# Shaping a nanobody against a bacterial SRPBCC domain protein

The surface this nanobody covers on its target, a bacterial SRPBCC domain-containing protein, is a patch of helices, loops and strands. Much of it is hydrophobic, with charged side chains around the edge.

Target sequence: MSAKTTRRFFSRETEVEVDIHAAAATVWALLTDGAAYPRWTATVVSLEGKIAVGERLKLRSSLDPKRTFTLKVRVCEAQERLVWGDAMGQRTYELASSAPGVVRFRMHEKIGGPIFPLFASMIPPFDESFDRFAADLKKEAETRAHDGAPRGEPAGSA

Starting nanobody: QVQLVESGGGLVQAGGSLRLSCAASGYIESIAFVGWYRQAPGKERELVAGILRFMGLKYYADSVKGRFTISRDNAKNTVYLQMNSLKPEDTAVYYCAATFNPFSPFLYWGQGTQVTVSS

Structure prediction before any mutation:
């Protein structure tokens, strides 16, 4: 798994994909439980609010922990697609069946606009954060998929 | 609806300092970008300094780098432009402008404040 960034004059897109050995419902439950994000990923400081179309969420990201961003949920198609965004950009999460017992997770973000070229060189790449989020999600979802056996995830401590 | 009110302009001698303020009313947590623009007589309006909500990233025009500092006070819903080492060529009407969506070309503008720097 390796995030990719595409740069254009007025925009930048970053995406990562990973196969997760868990049911789509398990991954979806993680993606839609905003209050729980900080317990399984280091990339999110907090995410408050109800994840449903038209609702507002309040995000603090580890990339910018001093600032709260208000996001509007634009799409919430159970076990398939979750989209939210603000004035700066749009985040998309997608789940698709990859093989029996395996779901393909994709995460994509686009930022940009007429002001973007002025700041483009100052905005750090998102690739490492995307890789970390995808890895954290995979680890947690696969741990839950094995929930009835001793905890076997290599990361060990919570 | 957002309203922007500038203050802090005036007459100052070369080498002096002024601090401009842009107070925003309305729901400012959603403002993505705030910029200070200036327009001297006979010239086009130019962006002097801007601050992006994301990571607090700051832009400065080459002509003001090292002399001007933009900052944001979230508790007071105010963006400041500290102008030091002022030169006669800094004389202009200074405008605060904001957008809720950096993908949109539309800006909300204040009415402007005059800055005059005498030799």
């Amino acid at each position: 798994m390796s995030a990719k960034t595409t740069r254009r004059f007025f925009s930048r897109e970053t995406e990562v994909e990973v196969d997760i050995h868990a049911a789509a419902a398990t991954v979806w439950a993680l993606l839609t439980d905003g209050a729980a994000y900080p317990r399984w990923t280091a990339t999110v400081v907090s995410l408050e609010g109800k994840i449903a179309v038209g609702e507002r969420l309040k995000l603090r990201s580890s990339l910018d922990p001093k600032r709260t961003f208000t996001l509007k949920v634009r799409v919430c198609e159970a076990q398939e697609r979750l989209v939210w965004g603000d004035a700066m950009g749009q985040r998309t999460y997608e789940l698709a069946s990859s093989a029996p017992g395996v779901v393909r997770f994709r995460m994509h973000e686009k930022i940009g606009g007429p002001i973007f070229p002025l700041f483009a060189s100052m905005i750090p790449p998102f690739d490492e954060s995307f890789d970390r989020f995808a890895a954290d999600l995979k680890k947690e979802a696969e741990t839950r998929a094995h929930d009835g056996a001793p905890r076997g995830e290599p990361a060990g401590s919570a | 609806q957002v309203q922007l009110v500038e203050s802090g302009g005036g007459l100052v001698q070369a080498g002096g300092s002024l601090r401009l303020s842009c107070a925003a009313s309305g729901y400012i947590e959603s403002i993505a970008f705030v910029g200070w623009y200036r327009q001297a007589p006979g010239k086009e309006r130019e962006l002097v300094a801007g601050i992006l909500r994301f990571m607090g990233l700051k832009y400065y025009a080459d002509s003001v780098k090292g002399r001007f500092t933009i900052s944001r006070d979230n508790a007071k819903n105010t963006v400041y432009l500290q102008m030091n080492s002022l030169k006669p060529e800094d004389t202009a009407v200074y405008y605060c402008a904001a957008t809720f969506n950096p993908f949109s070309p539309f800006l909300y503008w204040g009415q402007g404040t005059q800055v005059t720097v005498s030799s």

Every structure and every effect on binding here is computed, not measured. Residues are numbered sequentially along each chain, with no antibody numbering scheme. Each design makes substitutions in the parent, the best nanobody so far, and is compared with it.

## 1. Met55, Leu57 and Tyr59

In the binder's CDR2, Met55 contacts target Asp64 and Pro124, Leu57 lies against Phe119, Met122 and Ile123, and Tyr59 against Leu118 and Phe119. What follows from Met55 to Trp, Leu57 to Gly and Tyr59 to Met?

Prediction: This is a poorer predicted binder, with no reliable placement on the target. Removing the leucine side chain may cost hydrophobic packing, but any of the substitutions could be responsible.

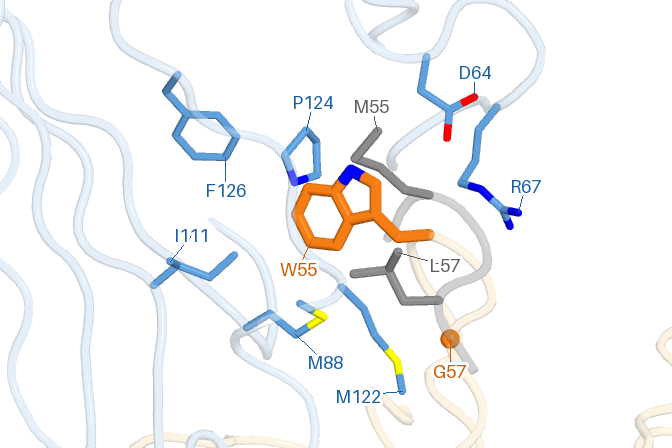
Met55 to Trp and Leu57 to Gly near target Asp64, Met122 and Pro124, with old side chains gray, new ones orange and target residues blue. Throughout, dashed lines are the polar contacts of just the one model drawn; only those that persist from model to model count as bonds in the text.

## 2. Gly56

Gly56 in CDR2 only grazes target Arg67. What does Gly56 to Tyr do?

Prediction: It makes a poorer predicted binder, whose position is uncertain. A bulky ring may be hard to accommodate in this part of the loop.

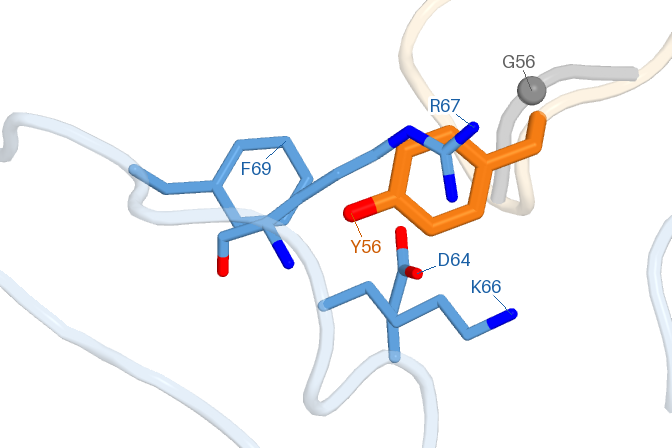
Gly56 to Tyr, laid onto the parent's pose, near target Asp64, Lys66 and Arg67.

## 3. Glu29, Phe33 and Arg53

In CDR1, Glu29 brushes target Lys58 and Thr70, while Phe33 rests on Ile115 and Phe119. CDR2's Arg53 hydrogen-bonds with target Arg67 and Thr68 and leans on Phe69. How do Glu29 to Asp, Phe33 to Tyr and Arg53 to Asp fare together?

Prediction: The result is a better predicted binder and becomes the parent. Asp29 forms a salt bridge with target Arg56, and Asp53 forms one with Arg67 while keeping the backbone hydrogen bond to it. Tyr33 retains the old ring's contacts, and the binder's framework Leu47 now meets target Leu118. Pairing acids with arginines plausibly helps, though the credit cannot be divided.

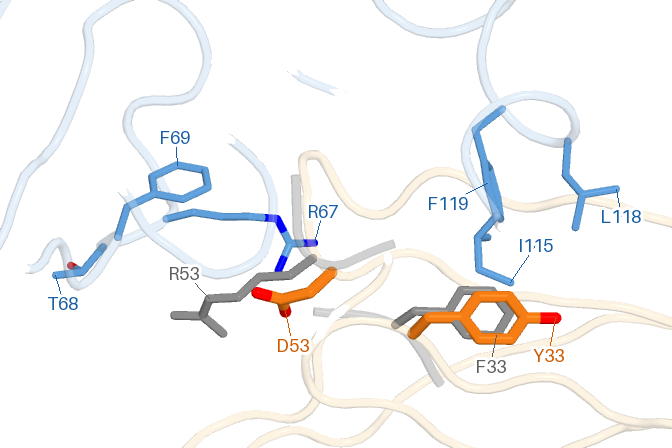
Arg53 to Asp and Phe33 to Tyr, with target Arg67, Ile115 and Phe119.

## 4. Pro102

Pro102 in CDR3 sits against target Ala87, Met88 and Ile115. What happens with Pro102 to Val?

Prediction: Valine gives a better predicted binder and is carried forward. It stays against target Met88 and makes a backbone-to-backbone hydrogen bond with Ala87. Unlike proline, valine has a backbone NH to donate, which probably explains the gain.

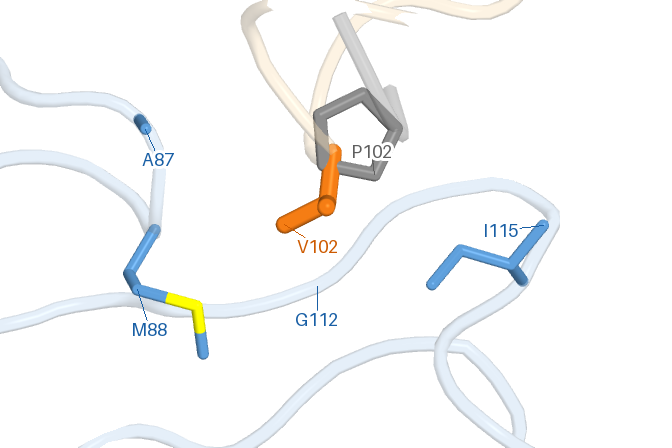
Pro102 to Val beside target Ala87, Met88 and Ile115.

## 5. Asp29

The binder's Asp29 pairs with target Arg56. What is the effect of Asp29 to His?

Prediction: The design is a poorer predicted binder. His29 hardly reaches the arginine, and the salt bridge is gone, suggesting that the negative charge matters here.

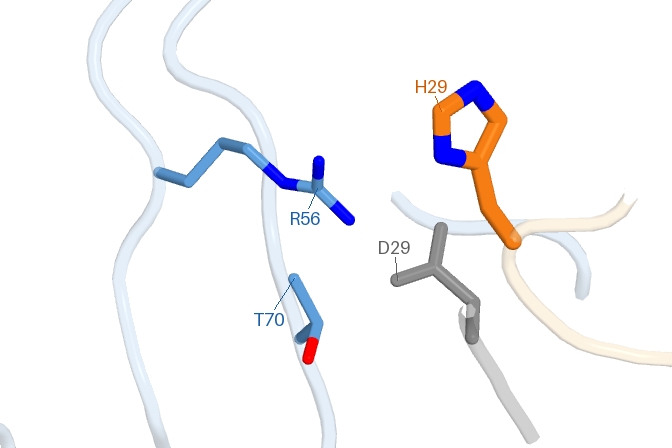
Asp29 to His near target Arg56 and Thr70.

## 6. Asp53, Val102 and Pro105

Asp53 pairs with target Arg67, Val102 bonds to Ala87 and touches Met88, and CDR3's Pro105 skims Pro114. What comes of Asp53 to Ser, Val102 to Pro and Pro105 to Asp?

Prediction: Together they yield a far poorer predicted binder. Ser53 only brushes the target, and Asp105 remains marginal. Pro102 lies along target Asp86 to Gly89 without the hydrogen bond, while the binder's Phe103 trades Gly112 for Gln90. Losing both the salt bridge and the backbone bond is a likely cause.

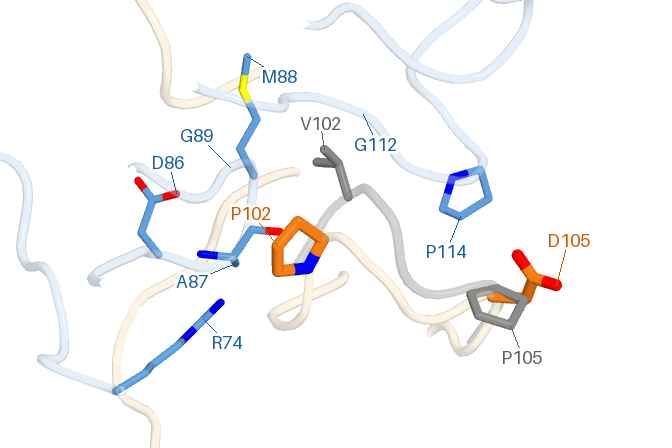
Val102 to Pro and Pro105 to Asp, with the parent laid onto the new pose, near target Ala87, Met88 and Pro114.

## 7. Leu57, Asn101 and Phe103

Leu57 covers target Phe119, Met122 and Ile123. In CDR3, Asn101 grazes Ala87, and Phe103 lies along Lys110, Ile111 and Gly112. Where do Leu57 to Arg, Asn101 to Ser and Phe103 to Trp lead?

Prediction: They lead to a far poorer predicted binder with no dependable pose. A charge on the hydrophobic patch or an oversized ring against the strand could each be at fault.

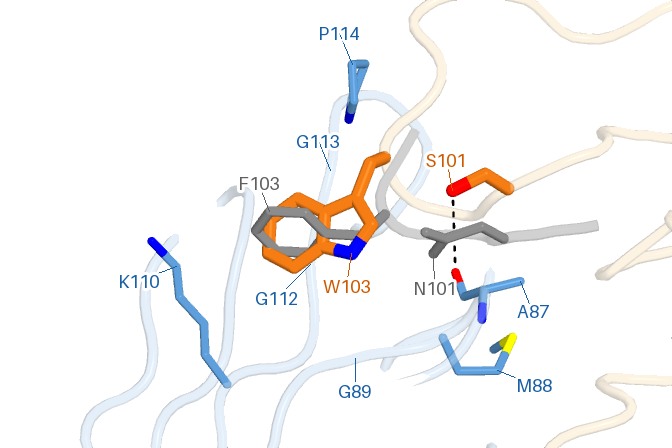
Phe103 to Trp and Asn101 to Ser near target Ala87, Lys110 and Gly112.

## 8. Phe106

Phe106 in CDR3 has no consistent contact with the target. Does Phe106 to Asp matter?

Prediction: It does, producing a far poorer predicted binder. Asp106 makes no lasting contact either, so the contacts do not explain this. The ring may support the loop's own shape.

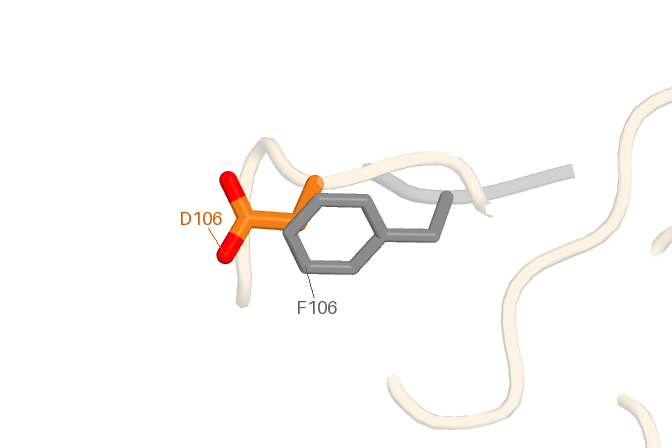
Phe106 to Asp, with no target residue close enough to draw.

## 9. Leu57, Tyr59 and Asn101

Leu57 and Tyr59 together cover target Leu118, Phe119, Met122 and Ile123, and Asn101 lightly touches Ala87. How does the nanobody respond to Leu57 to Lys, Tyr59 to Phe and Asn101 to Gly?

Prediction: A far poorer predicted binder emerges, and its placement is unresolved. Lysine's charge seems ill suited to these nonpolar neighbours, although the other substitutions may contribute.

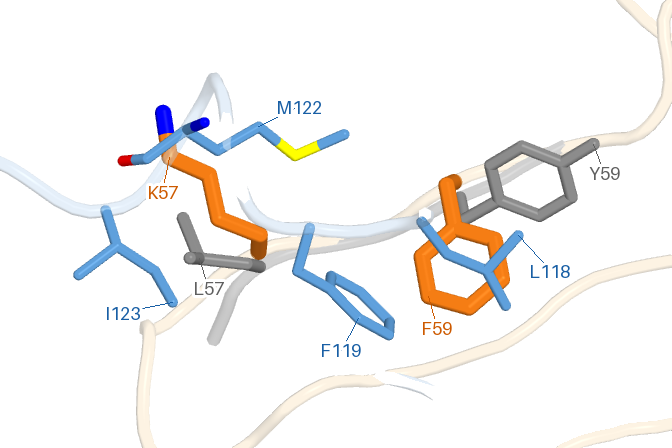
Tyr59 to Phe and Leu57 to Lys, laid onto the parent's pose, with target Leu118, Phe119, Met122 and Ile123.

## 10. Met55

Met55 hydrogen-bonds through its backbone to target Asp64 and nestles against that residue and Pro124. What does Met55 to Leu bring?

Prediction: This better predicted binder becomes the parent. Leu55 keeps the same contacts, so they offer no explanation. Perhaps the less flexible side chain settles more readily into the same space.

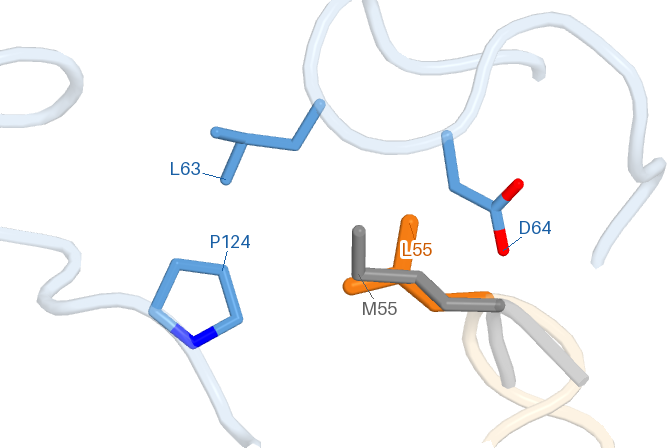
Met55 to Leu beside target Leu63, Asp64 and Pro124.

## 11. Gly50

Gly50 in CDR2 makes glancing contact with target Phe119. What about Gly50 to Asp?

Prediction: Aspartate makes this a far poorer predicted binder, lacking a trustworthy pose. It probably brings both bulk and an unpaired charge next to the hydrophobic patch.

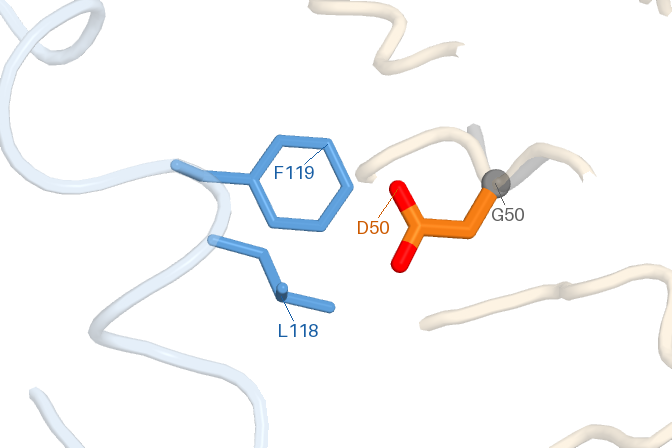
Gly50 to Asp, laid onto the parent's pose, near target Leu118 and Phe119.

## 12. Gly56 and Val102

Gly56 now has no regular target contact. Val102 bonds to the backbone of target Ala87 and rests on Met88 and Ile115. How do Gly56 to Asp and Val102 to Leu turn out?

Prediction: The pair makes a better predicted binder, and both are kept. Asp56 stays clear of the target, Leu102 preserves valine's contacts, and the binder's Phe54 gains contact with target Pro124. Leucine may fill its space more fully, but neither substitution is tested alone.

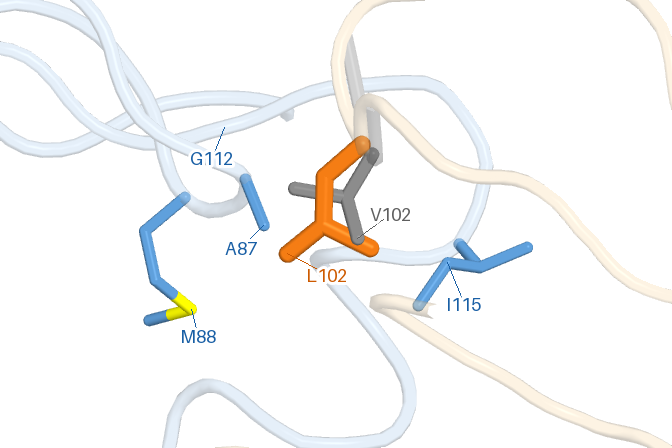
Val102 to Leu among target Ala87, Met88 and Ile115.

## 13. Tyr33

The binder's Tyr33 rests on target Ile115 and Phe119. What results from Tyr33 to Trp?

Prediction: The design is a far poorer predicted binder and cannot be placed with confidence. Since phenylalanine and tyrosine both fit here, the double ring is probably too large.

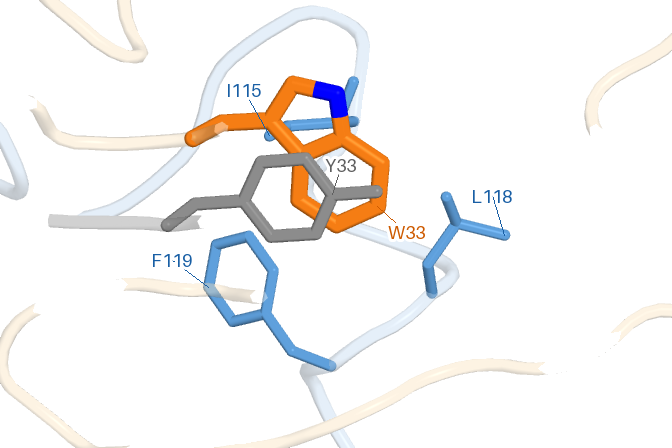
Tyr33 to Trp near target Ile115, Leu118 and Phe119.

## 14. Asp53, Leu55 and Leu57

Asp53 pairs with target Arg67, Leu55 contacts Asp64 and Pro124, and Leu57 covers Phe119, Met122 and Ile123. What happens with Asp53 to Leu, Leu55 to Gly and Leu57 to Lys?

Prediction: Again the pose is uncertain, and this is a far poorer predicted binder. The substitutions remove an acid and two hydrophobic side chains, and any of those losses may matter.

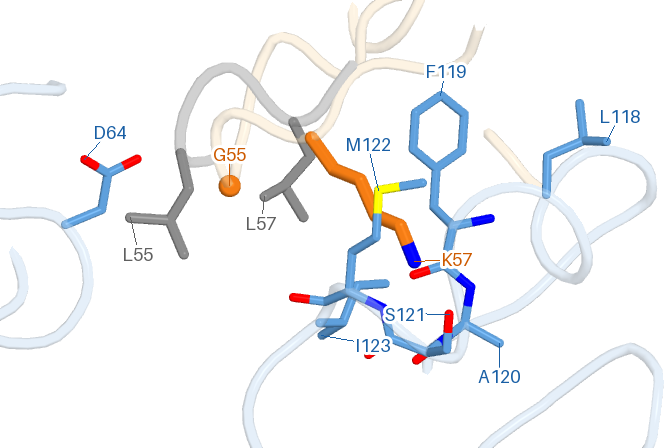
Leu57 to Lys and Leu55 to Gly, laid onto the parent's pose, near target Asp64, Phe119, Met122 and Ile123.

## 15. Leu102

Leu102 bonds to target Ala87 and sits against Met88 and Ile115. What does Leu102 to Phe do?

Prediction: Phenylalanine gives a poorer predicted binder. It keeps those contacts and also reaches target Gly112 and Phe116, so lost contacts are not the explanation. The rigid ring may fit less comfortably than an aliphatic side chain.

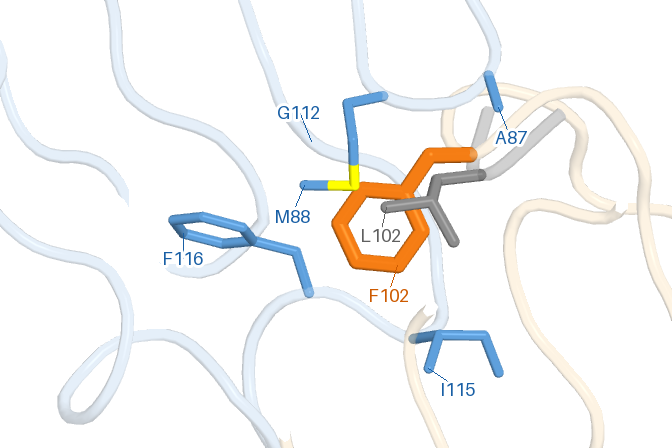
Leu102 to Phe among target Met88, Gly112, Ile115 and Phe116.

## What this target wants

Design 12 is the best overall, a far better predicted binder than the start, with a confidently modelled interface. It carries Glu29 to Asp, Phe33 to Tyr, Arg53 to Asp, Met55 to Leu, Gly56 to Asp and Pro102 to Leu.

Final nanobody: QVQLVESGGGLVQAGGSLRLSCAASGYIDSIAYVGWYRQAPGKERELVAGILDFLDLKYYADSVKGRFTISRDNAKNTVYLQMNSLKPEDTAVYYCAATFNLFSPFLYWGQGTQVTVSS

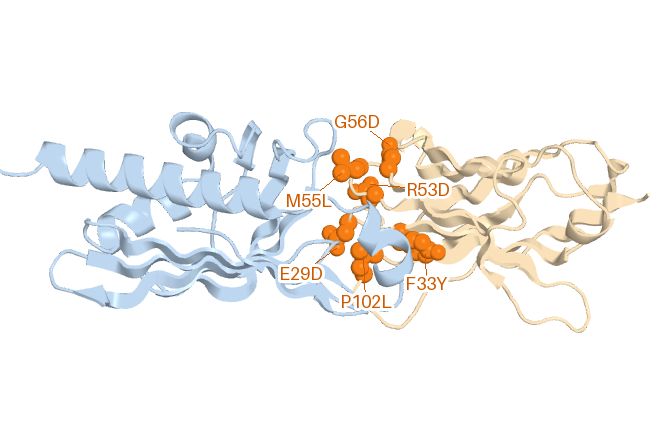
The final complex, with the target pale blue, the binder pale orange and side chains that differ from the start as orange spheres.

The predictions favor a hydrophobic centre. The binder's Tyr33, Leu47, Leu52, Leu57 and Tyr59 cover the target's Ile115 to Ile123 stretch. Binder Phe54 lies among target Leu63, Phe69, Met88 and Phe126, Leu55 meets Asp64 and Pro124, and Phe103 follows Lys110 to Gly113. Position 102 does best with an aliphatic residue whose backbone can bond to target Ala87.

At the rim, they favor acids: binder Asp29 faces target Arg56 and Lys72, and Asp53 faces Arg67. That arginine also hydrogen-bonds to the binder's framework Asn74, though the like charge of binder Arg72 is close by.

They disfavor Trp at binder position 33, Tyr at 56, Pro or Phe at 102, and Asp at 50 or 106. Every design replacing Leu57 with glycine or a basic residue is also a poorer predicted binder, though always in combination with other substitutions.